The starting design was a 75-residue minibinder with three helices, set against an exported protein with an LTXXQ motif from Edwardsiella ictaluri.

Target sequence: MHKTATLTLAALLMMTSFGVYADEGEPVCSWYQGNDMMQQSMDHNYMFDGVNLTEHQRQQMRDLMQTTRHGFAGVKLHDIEAMHRLVTAEQFDEIAVKTLAEKMAQESVIRQVEMARIRNMVFNLLTSDQKAQLNARYQQKIAGWQQQIAYMQNSSAQK

Starting design: SSGLSPEEEEELFRNMFKLFLMAEGIPYSPEMEEAFQEMMRQLRKEVPPEAPFKKILETFRFLMFLFFTLSPDGQ

Computed backbone of the complex, before any changes:
Amino acid sequence: MHKTATLTLAALLMMTSFGVYADEGEPVCSWYQGNDMMQQSMDHNYMFDGVNLTEHQRQQMRDLMQTTRHGFAGVKLHDIEAMHRLVTAEQFDEIAVKTLAEKMAQESVIRQVEMARIRNMVFNLLTSDQKAQLNARYQQKIAGWQQQIAYMQNSSAQK
Amino acid sequence: SSGLSPEEEEELFRNMFKLFLMAEGIPYSPEMEEAFQEMMRQLRKEVPPEAPFKKILETFRFLMFLFFTLSPDGQ
């Protein structure tokens, strides 16, 4: 048994269990006694574009996370396995492949709409200043992508 | 603790992040590895390594949730 394969399987099992996992652990009071002053003075969410979330907002977002059921449901693994069987068959069954691909595409649409709904709800828990910070970081990303595209086009033109 | 070495625990969480990205159709890029490393830094600030694994896991799930809902995916 390889460690990498074991860790990948464990990750998959933990992701498929997310929808039923609501229990809290019992007793680690010492690490929950984090300093409110320290948390307020530190950028707790600087990996998320430097937007500081209040503890109230963090709790609202935890509550929202717990009410959503979005995850790696076993249906996705089943579809992956089904596609593998079709791809490795001696005969290529184009109709079966297309049917499965359309099913997976429709499931992807449903997941994308639900994630967009969640993102909208999260965004609207933010203050106007926090919204402006995220929008400014988005504009920086767009400008950076435009520069990269222009660079690649210029490098290609030099050939 | 989970009984995993720190390196094995990090790889477990990286694989969880990769699987979620794959399910959302987002490629694993150098930018995603950087985001993952930032999530691990934040995790280590919020939860001591000796905490029950359940709390470590729930905190990481929350950090992933924030990442996917506050930052547009793949941007």

The structures and binding effects described here were all computed, not measured.

The binder's first helix lay along the target's N-terminal helix, from Lys3 to Met15, while its second met the target loop around Tyr46 and Met47. Its third helix set Phe62, Phe65, Leu66 and Leu70 against a largely nonpolar surface that included the target's Phe48, Leu53, Met61, Met65 and Val122. Each variant was made from, and compared with, the baseline, meaning the best design up to that point. All substitutions were in the binder.

## Variant 1: Thr69Ser

Thr69Ser removed a methyl group from a third-helix residue that rested against the target's Val122. The variant ranked worse. It could not be placed reliably on the target, so its contacts were unknown, but the methyl may have supplied a useful nonpolar contact with the valine.

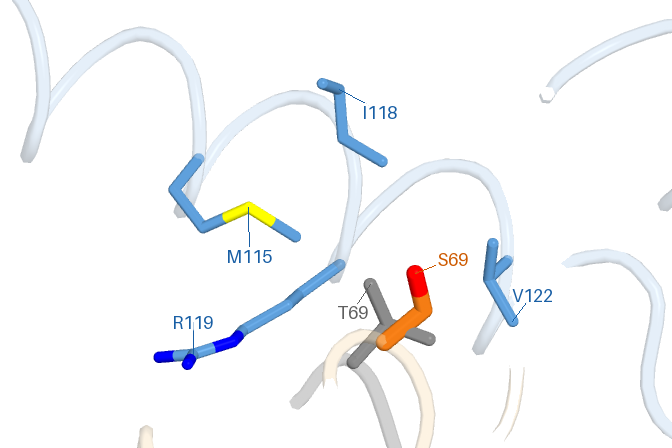
Thr69Ser near the target's Met115, Ile118, Arg119 and Val122, with the old side chain in gray, the new one in orange and target residues in blue. Here and below, any dashes link polar atoms that lie close in one sampled model; the discussion ignores those that don't recur across predictions.

## Variant 2: Pro48Gln

Pro48Gln changed a loop residue that had no consistent contact with the target. The substitution was predicted to be harmless, though no gain, and was not kept. Glutamine found no steady partner either, which probably explains the indifference.

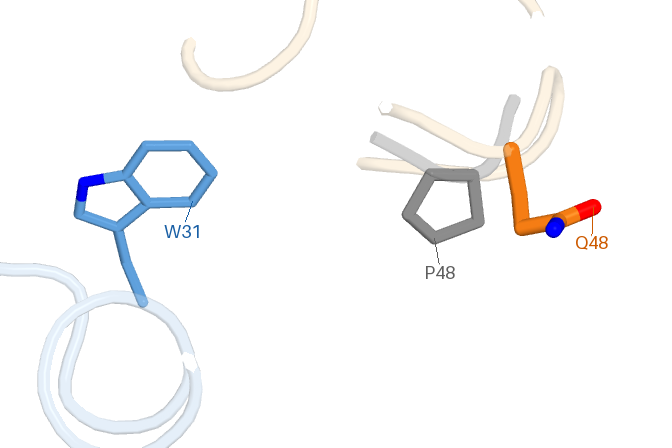
Pro48Gln and the target's Trp31.

## Variant 3: Gly74Leu

Gly74Leu added a side chain to the C-terminal tail, where glycine had made no lasting contact. This variant was predicted to bind more tightly and became the baseline. The leucine only grazed the target's Arg119, too little to explain the gain. Replacing a flexible glycine may have steadied the tail.

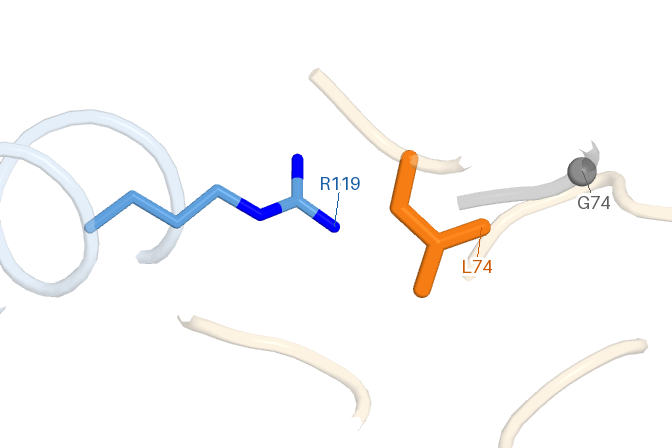
Gly74Leu beside the target's Arg119, with the old binder laid onto the new pose.

## Variant 4: Pro72Glu

Pro72Glu altered a tail residue that lay against the target's Leu134 and Arg137. The predicted effect was strongly negative, and no dependable model of the complex emerged. Glutamate might have paired with the arginine, but losing the rigid, nonpolar ring beside the leucine probably mattered more.

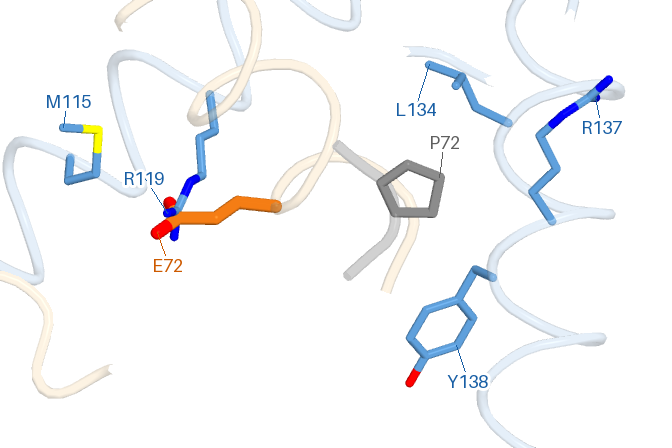
Pro72Glu near the target's Leu134, Arg137 and Tyr138, with the variant laid onto the earlier design's pose.

## Variant 5: Thr59His

Thr59His enlarged a third-helix residue that had no regular target partner. The ranking hardly moved, and the baseline stood. Histidine reached the target's Tyr32, but the binder's Val47 and Lys55 lost touch with that same ring, so one contact may simply have replaced others.

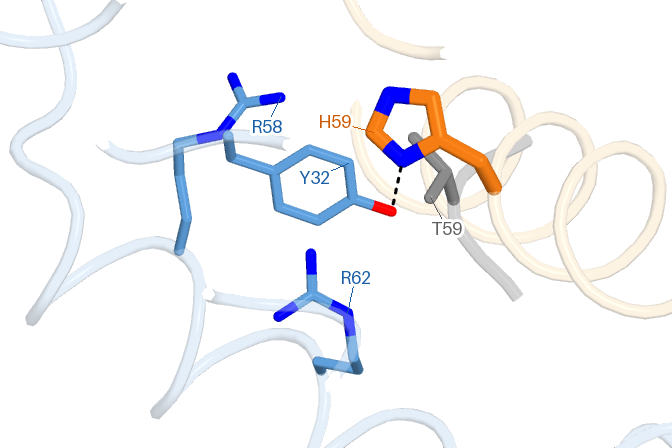
Thr59His with the target's Tyr32, Arg58 and Arg62.

## Variant 6: Glu38Trp

Glu38Trp put a large aromatic group on the second helix, where glutamate had leaned on the target's Tyr46. The predicted effect was neutral, and the substitution was set aside. Tryptophan touched both Tyr46 and Phe48 of the target. Contacts came and went elsewhere, including a lost one between binder Leu70 and target Met61, and these shifts may have canceled out.

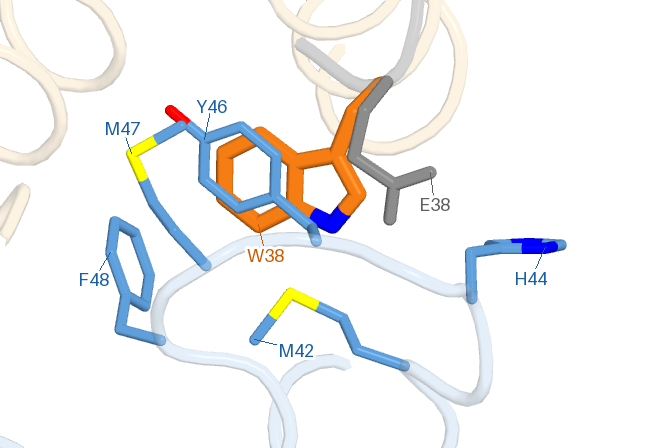
Glu38Trp beside the target's Tyr46, Met47 and Phe48.

## Variant 7: Arg61Lys

Arg61Lys kept the positive charge at a third-helix position that had been in contact with the target's Phe18. It was expected to enhance affinity and was carried forward. Lysine hydrogen-bonded to the backbone of the target's Met14 and Ser17 and lay against Tyr21. Binder Glu58 also gained a salt bridge with target Arg62. The compact amino group apparently suited these backbone carbonyls better than arginine's broad guanidinium group.

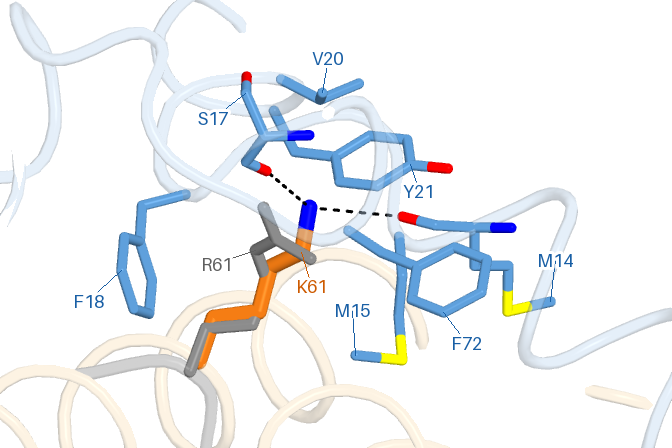
Arg61Lys among the target's Met14, Ser17, Phe18 and Tyr21.

## Variant 8: Glu38Trp

Glu38Trp was now made in the baseline containing Lys61, where the glutamate only brushed the target's Tyr46 and Met47. It was predicted to be harmful and was dropped. Tryptophan again met Tyr46 and Phe48, but the binder's Lys61 lost its hydrogen bond to target Ser17, and two first-helix contacts disappeared. The bulky ring may have gained its local fit at the expense of distant ones.

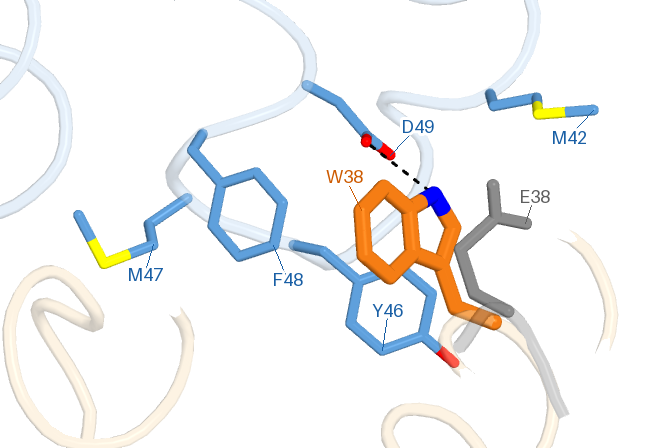
Glu38Trp with the target's Met42, Tyr46, Met47 and Phe48.

## Variant 9: Lys54Glu/Lys61Arg/Ser71Thr/Leu74Phe

Of the residues changed in Lys54Glu/Lys61Arg/Ser71Thr/Leu74Phe, Lys61 held the backbone hydrogen bonds to the target's Met14 and Ser17. Lys54 had no steady partner, and Ser71 and Leu74 lightly touched the target's Phe48 and Arg119, respectively. The variant ranked far worse. Arg61 returned to target Phe18, without the hydrogen bonds and close to the like charge of target Arg69, while the other new residues made little or no contact. Variant 7 made the arginine a likely contributor, although the other three could not be cleared.

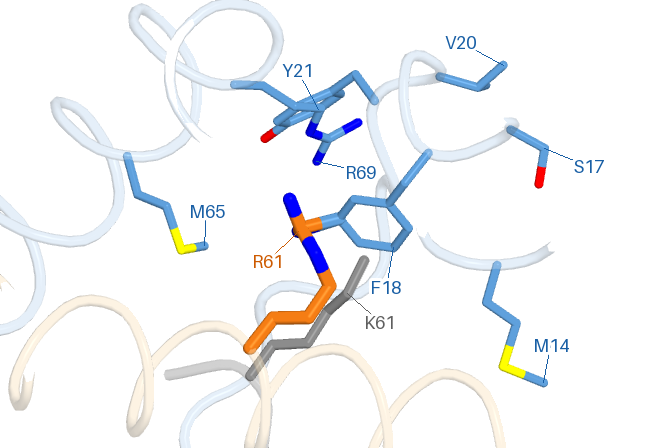
Lys61Arg near the target's Met14, Ser17, Phe18 and Arg69.

## Variant 10: Phe62Tyr

Phe62Tyr added a hydroxyl to a third-helix ring nestled among the target's Arg58, Met61, Arg62 and Met65. Much weaker binding was predicted. Tyrosine formed a hydrogen bond to the backbone of Arg58 but no longer lay against Met61, and binder Glu46 lost its salt bridge to Arg58. Accommodating the hydroxyl probably displaced the ring, costing more than the new bond returned.

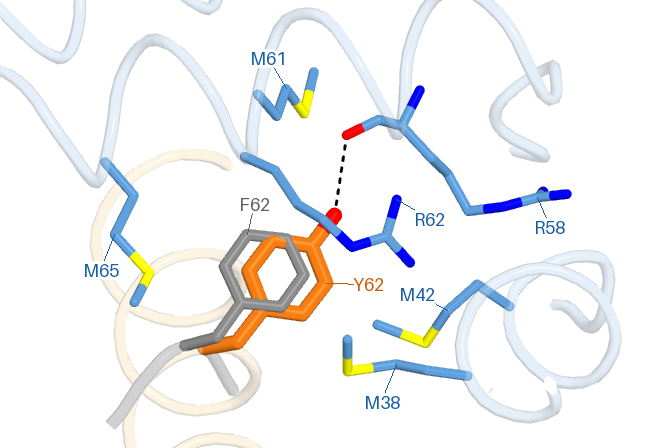
Phe62Tyr among the target's Arg58, Met61, Arg62 and Met65.

## Variant 11: Leu4Phe/Leu12Gln/Leu66Met/Pro72Phe

Leu4Phe/Leu12Gln/Leu66Met/Pro72Phe spanned the interface. Leu4 and Leu12 had touched the target's N-terminal helix, Leu66 its Phe48, Leu53 and Met61, and Pro72 its Leu134 and Arg137. The combination was expected to reduce affinity. Met66 kept the leucine's partners, and Phe72 met the target's Phe123, Leu134 and Tyr138. However, the pose shifted, Phe4 and Gln12 made no steady contact, and binder Glu8 lost its salt bridge to target Lys3. A looser hold on the N-terminal helix was a plausible cause, but no single substitution could be blamed.

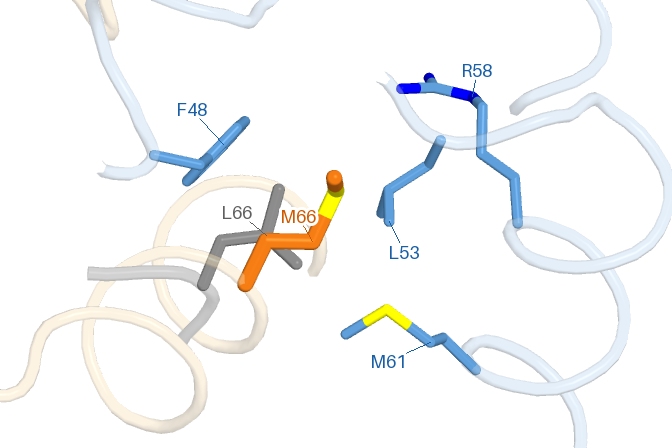
Leu66Met with the target's Phe48, Leu53, Arg58 and Met61.

## Variant 12: Thr69Asp

Thr69Asp introduced a charge where threonine now sat against the target's Arg119 and Val122. The variant ranked far worse and gave no trustworthy pose. Taken with the serine result, this suggested that the site needed threonine's partly nonpolar, branched shape, and that a nearby arginine could not compensate for a carboxylate beside the valine.

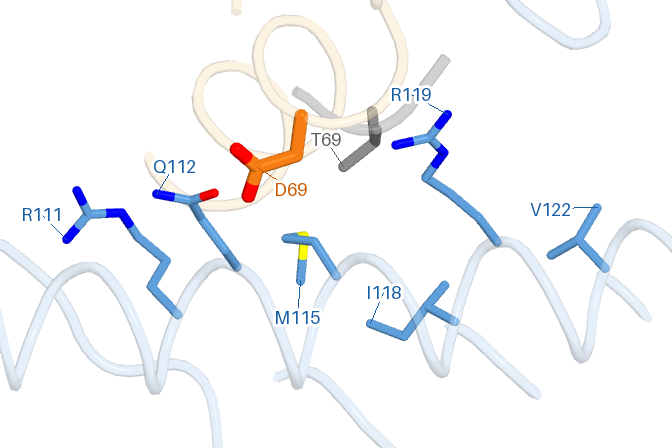
Thr69Asp near the target's Met115, Ile118, Arg119 and Val122.

## Variant 13: Val47Ser/Glu58Tyr/Leu66Tyr/Phe67Arg

Val47Ser/Glu58Tyr/Leu66Tyr/Phe67Arg replaced Glu58, which paired with the target's Arg62, and Leu66, which sat against its Phe48, Leu53 and Met61. Val47 and Phe67 had only skimmed the target's Tyr32 and Phe48, respectively. The set was predicted to be very harmful, and the binder's placement became uncertain. Removing a salt bridge and crowding a nonpolar site with polar groups could both have contributed.

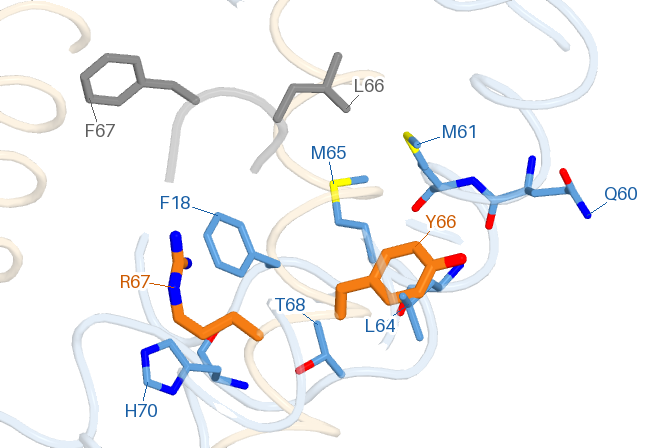
Leu66Tyr and Phe67Arg with the target's Met61, Leu64 and Met65, the variant laid onto the earlier design's pose.

## Variant 14: Lys61Val

Lys61Val shortened the side chain that bonded to the backbone of the target's Met14 and Ser17 and touched Tyr21. The variant was predicted to bind far more weakly, with no reliable pose to inspect. Valine has neither lysine's reach nor a side-chain hydrogen-bond donor, and it favors helices less, any of which could have mattered.

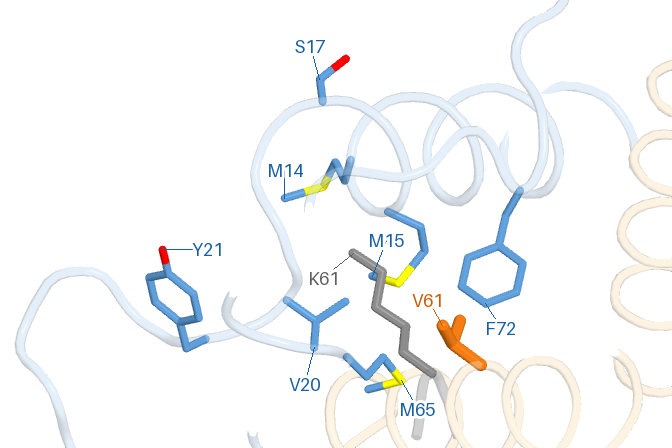
Lys61Val near the target's Met14, Ser17, Val20 and Tyr21.

## Variant 15: Phe20Asp/Glu38Trp/Ile56Val/Leu74Phe

In Phe20Asp/Glu38Trp/Ile56Val/Leu74Phe, the best-connected old residue was Phe20 on the first helix, which touched the target's Met15, Phe18 and Gly71. Glu38 lay at the edge of target Tyr46 and Met47, Leu74 grazed target Arg119, and Ile56 had no stable contact. The variant ranked better, and all four substitutions entered the baseline.

Asp20 stayed against target Met15 and hydrogen-bonded to the backbone of target Phe72. Trp38 covered the target's Asn45, Met47 and Phe48, Phe74 settled against Arg119, and Val56 remained uninvolved. Binder Glu24 also gained a salt bridge to Arg119. The new polar contacts may have helped, but the credit belonged to the set, particularly as Glu38Trp alone had never improved the ranking.

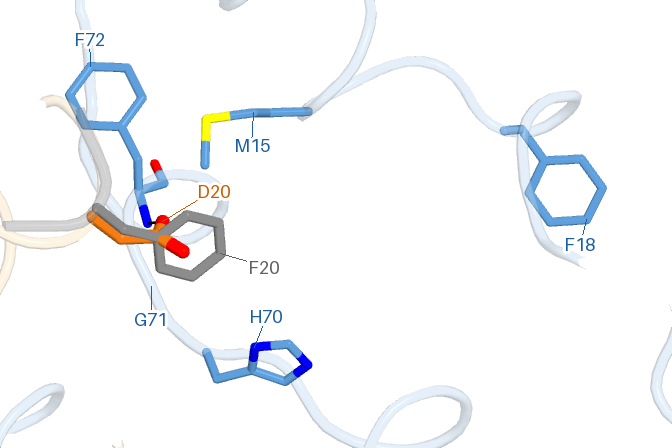
Phe20Asp beside the target's Met15, Phe18, Gly71 and Phe72.

## Variant 16: Leu12His/Arg44Asp/Pro49Ser/Leu70His

Leu12His/Arg44Asp/Pro49Ser/Leu70His changed two residues without steady target contacts and two interface leucines. Leu12 had rested on the target's Ala10 and Ala11, and Leu70 among its Phe48, Leu53, Met61 and Val122. A large loss of affinity was predicted, and the complex could not be modeled with confidence. Polar histidines in these nonpolar sites were the likeliest cause, though neither was tested alone.

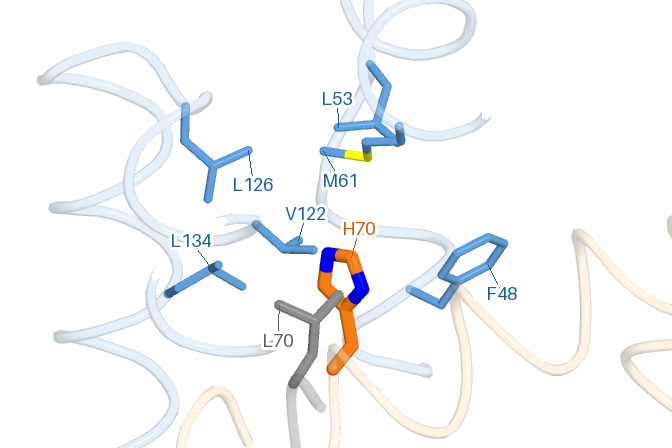
Leu70His among the target's Phe48, Leu53, Met61 and Val122.

## Variant 17: Glu24Asp

Glu24Asp took one methylene from the first-helix residue that formed a salt bridge with the target's Arg119. The predicted effect was negative. Aspartate retained only a marginal contact with the arginine, suggesting that the charge needed glutamate's length to reach its partner.

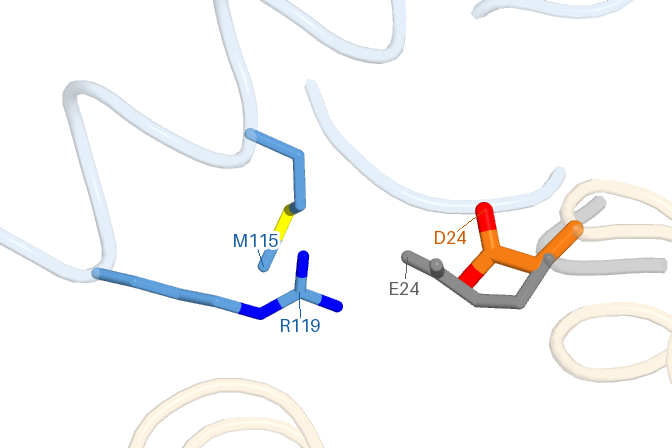
Glu24Asp with the target's Met115 and Arg119.

## Variant 18: Leu70Ile

Leu70Ile moved the branch point of the side chain lodged among the target's Phe48, Leu53, Met61 and Val122. This variant was predicted to bind more weakly. Isoleucine kept all of those partners and added Leu134, so the local contacts did not explain the result. The binder's Glu11, Leu12 and Leu19 each lost a contact with the target's N-terminal helix, perhaps because the new shape nudged the whole binder.

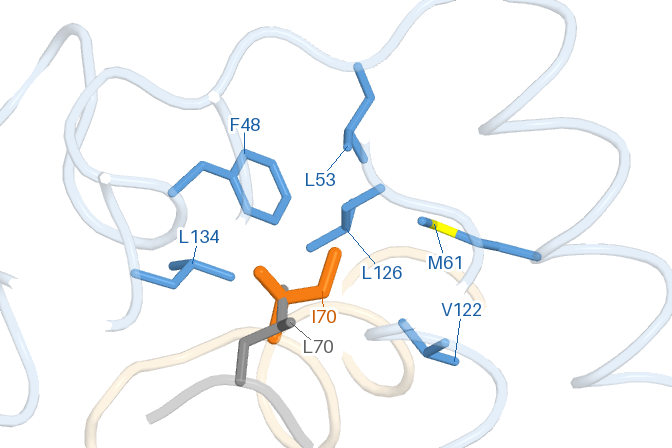
Leu70Ile with the target's Phe48, Leu53, Met61, Val122 and Leu134.

## The final design

Variant 15 was the best design overall. It carried Phe20Asp/Glu38Trp/Ile56Val/Arg61Lys/Gly74Phe relative to the start, ranked far better than that design, and had a confidently predicted interface.

Final design: SSGLSPEEEEELFRNMFKLDLMAEGIPYSPEMEEAFQWMMRQLRKEVPPEAPFKKVLETFKFLMFLFFTLSPDFQ

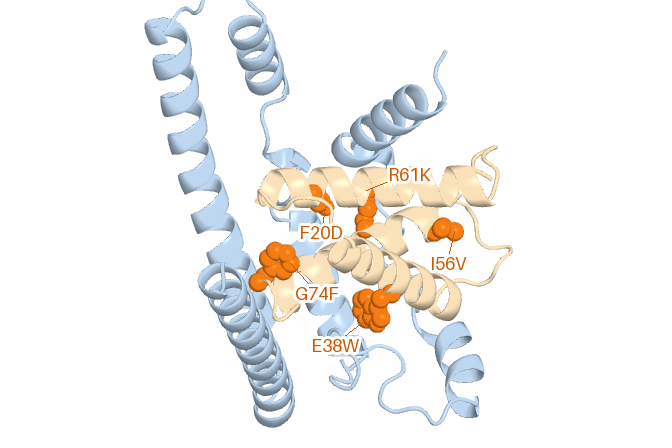
The final complex, with the target in pale blue, the binder in pale orange and side chains that differ from the start as orange spheres.

## What this target wants from a binder

The predictions favored a closely fitted, nonpolar third helix, with Phe62, Phe65, Leu66 and Leu70 against the target surface formed by Phe48, Leu53, Met61, Met65 and Val122. Phenylalanine was preferred to tyrosine at binder position 62, leucine to isoleucine at 70, and threonine to serine or aspartate at 69. Along the first helix, Leu12, Met16 and Leu19 provided nonpolar cover for the target's N-terminal helix, and both combinations that made position 12 polar ranked lower.

Around this core, the predictions favored polar side chains with the right reach. Lysine at binder position 61 met the target backbone at Met14 and outranked arginine and valine, while glutamate at 24 reached target Arg119 better than aspartate. The binder's Glu8, Glu46, Glu58 and Asp73 paired with the target's Lys3, Arg58, Arg62 and Lys141, respectively. In the tail, proline was preferred to glutamate at 72, and a large nonpolar residue to glycine at 74. Asp20, Trp38, Val56 and Phe74 were supported only as a group.

The predictions argued against adding hydroxyls or charges to the nonpolar core, even beside a target arginine, and against shortening the side chains that made polar links. They also warned against judging a substitution by its new contacts alone, since local gains often came with losses elsewhere on the interface.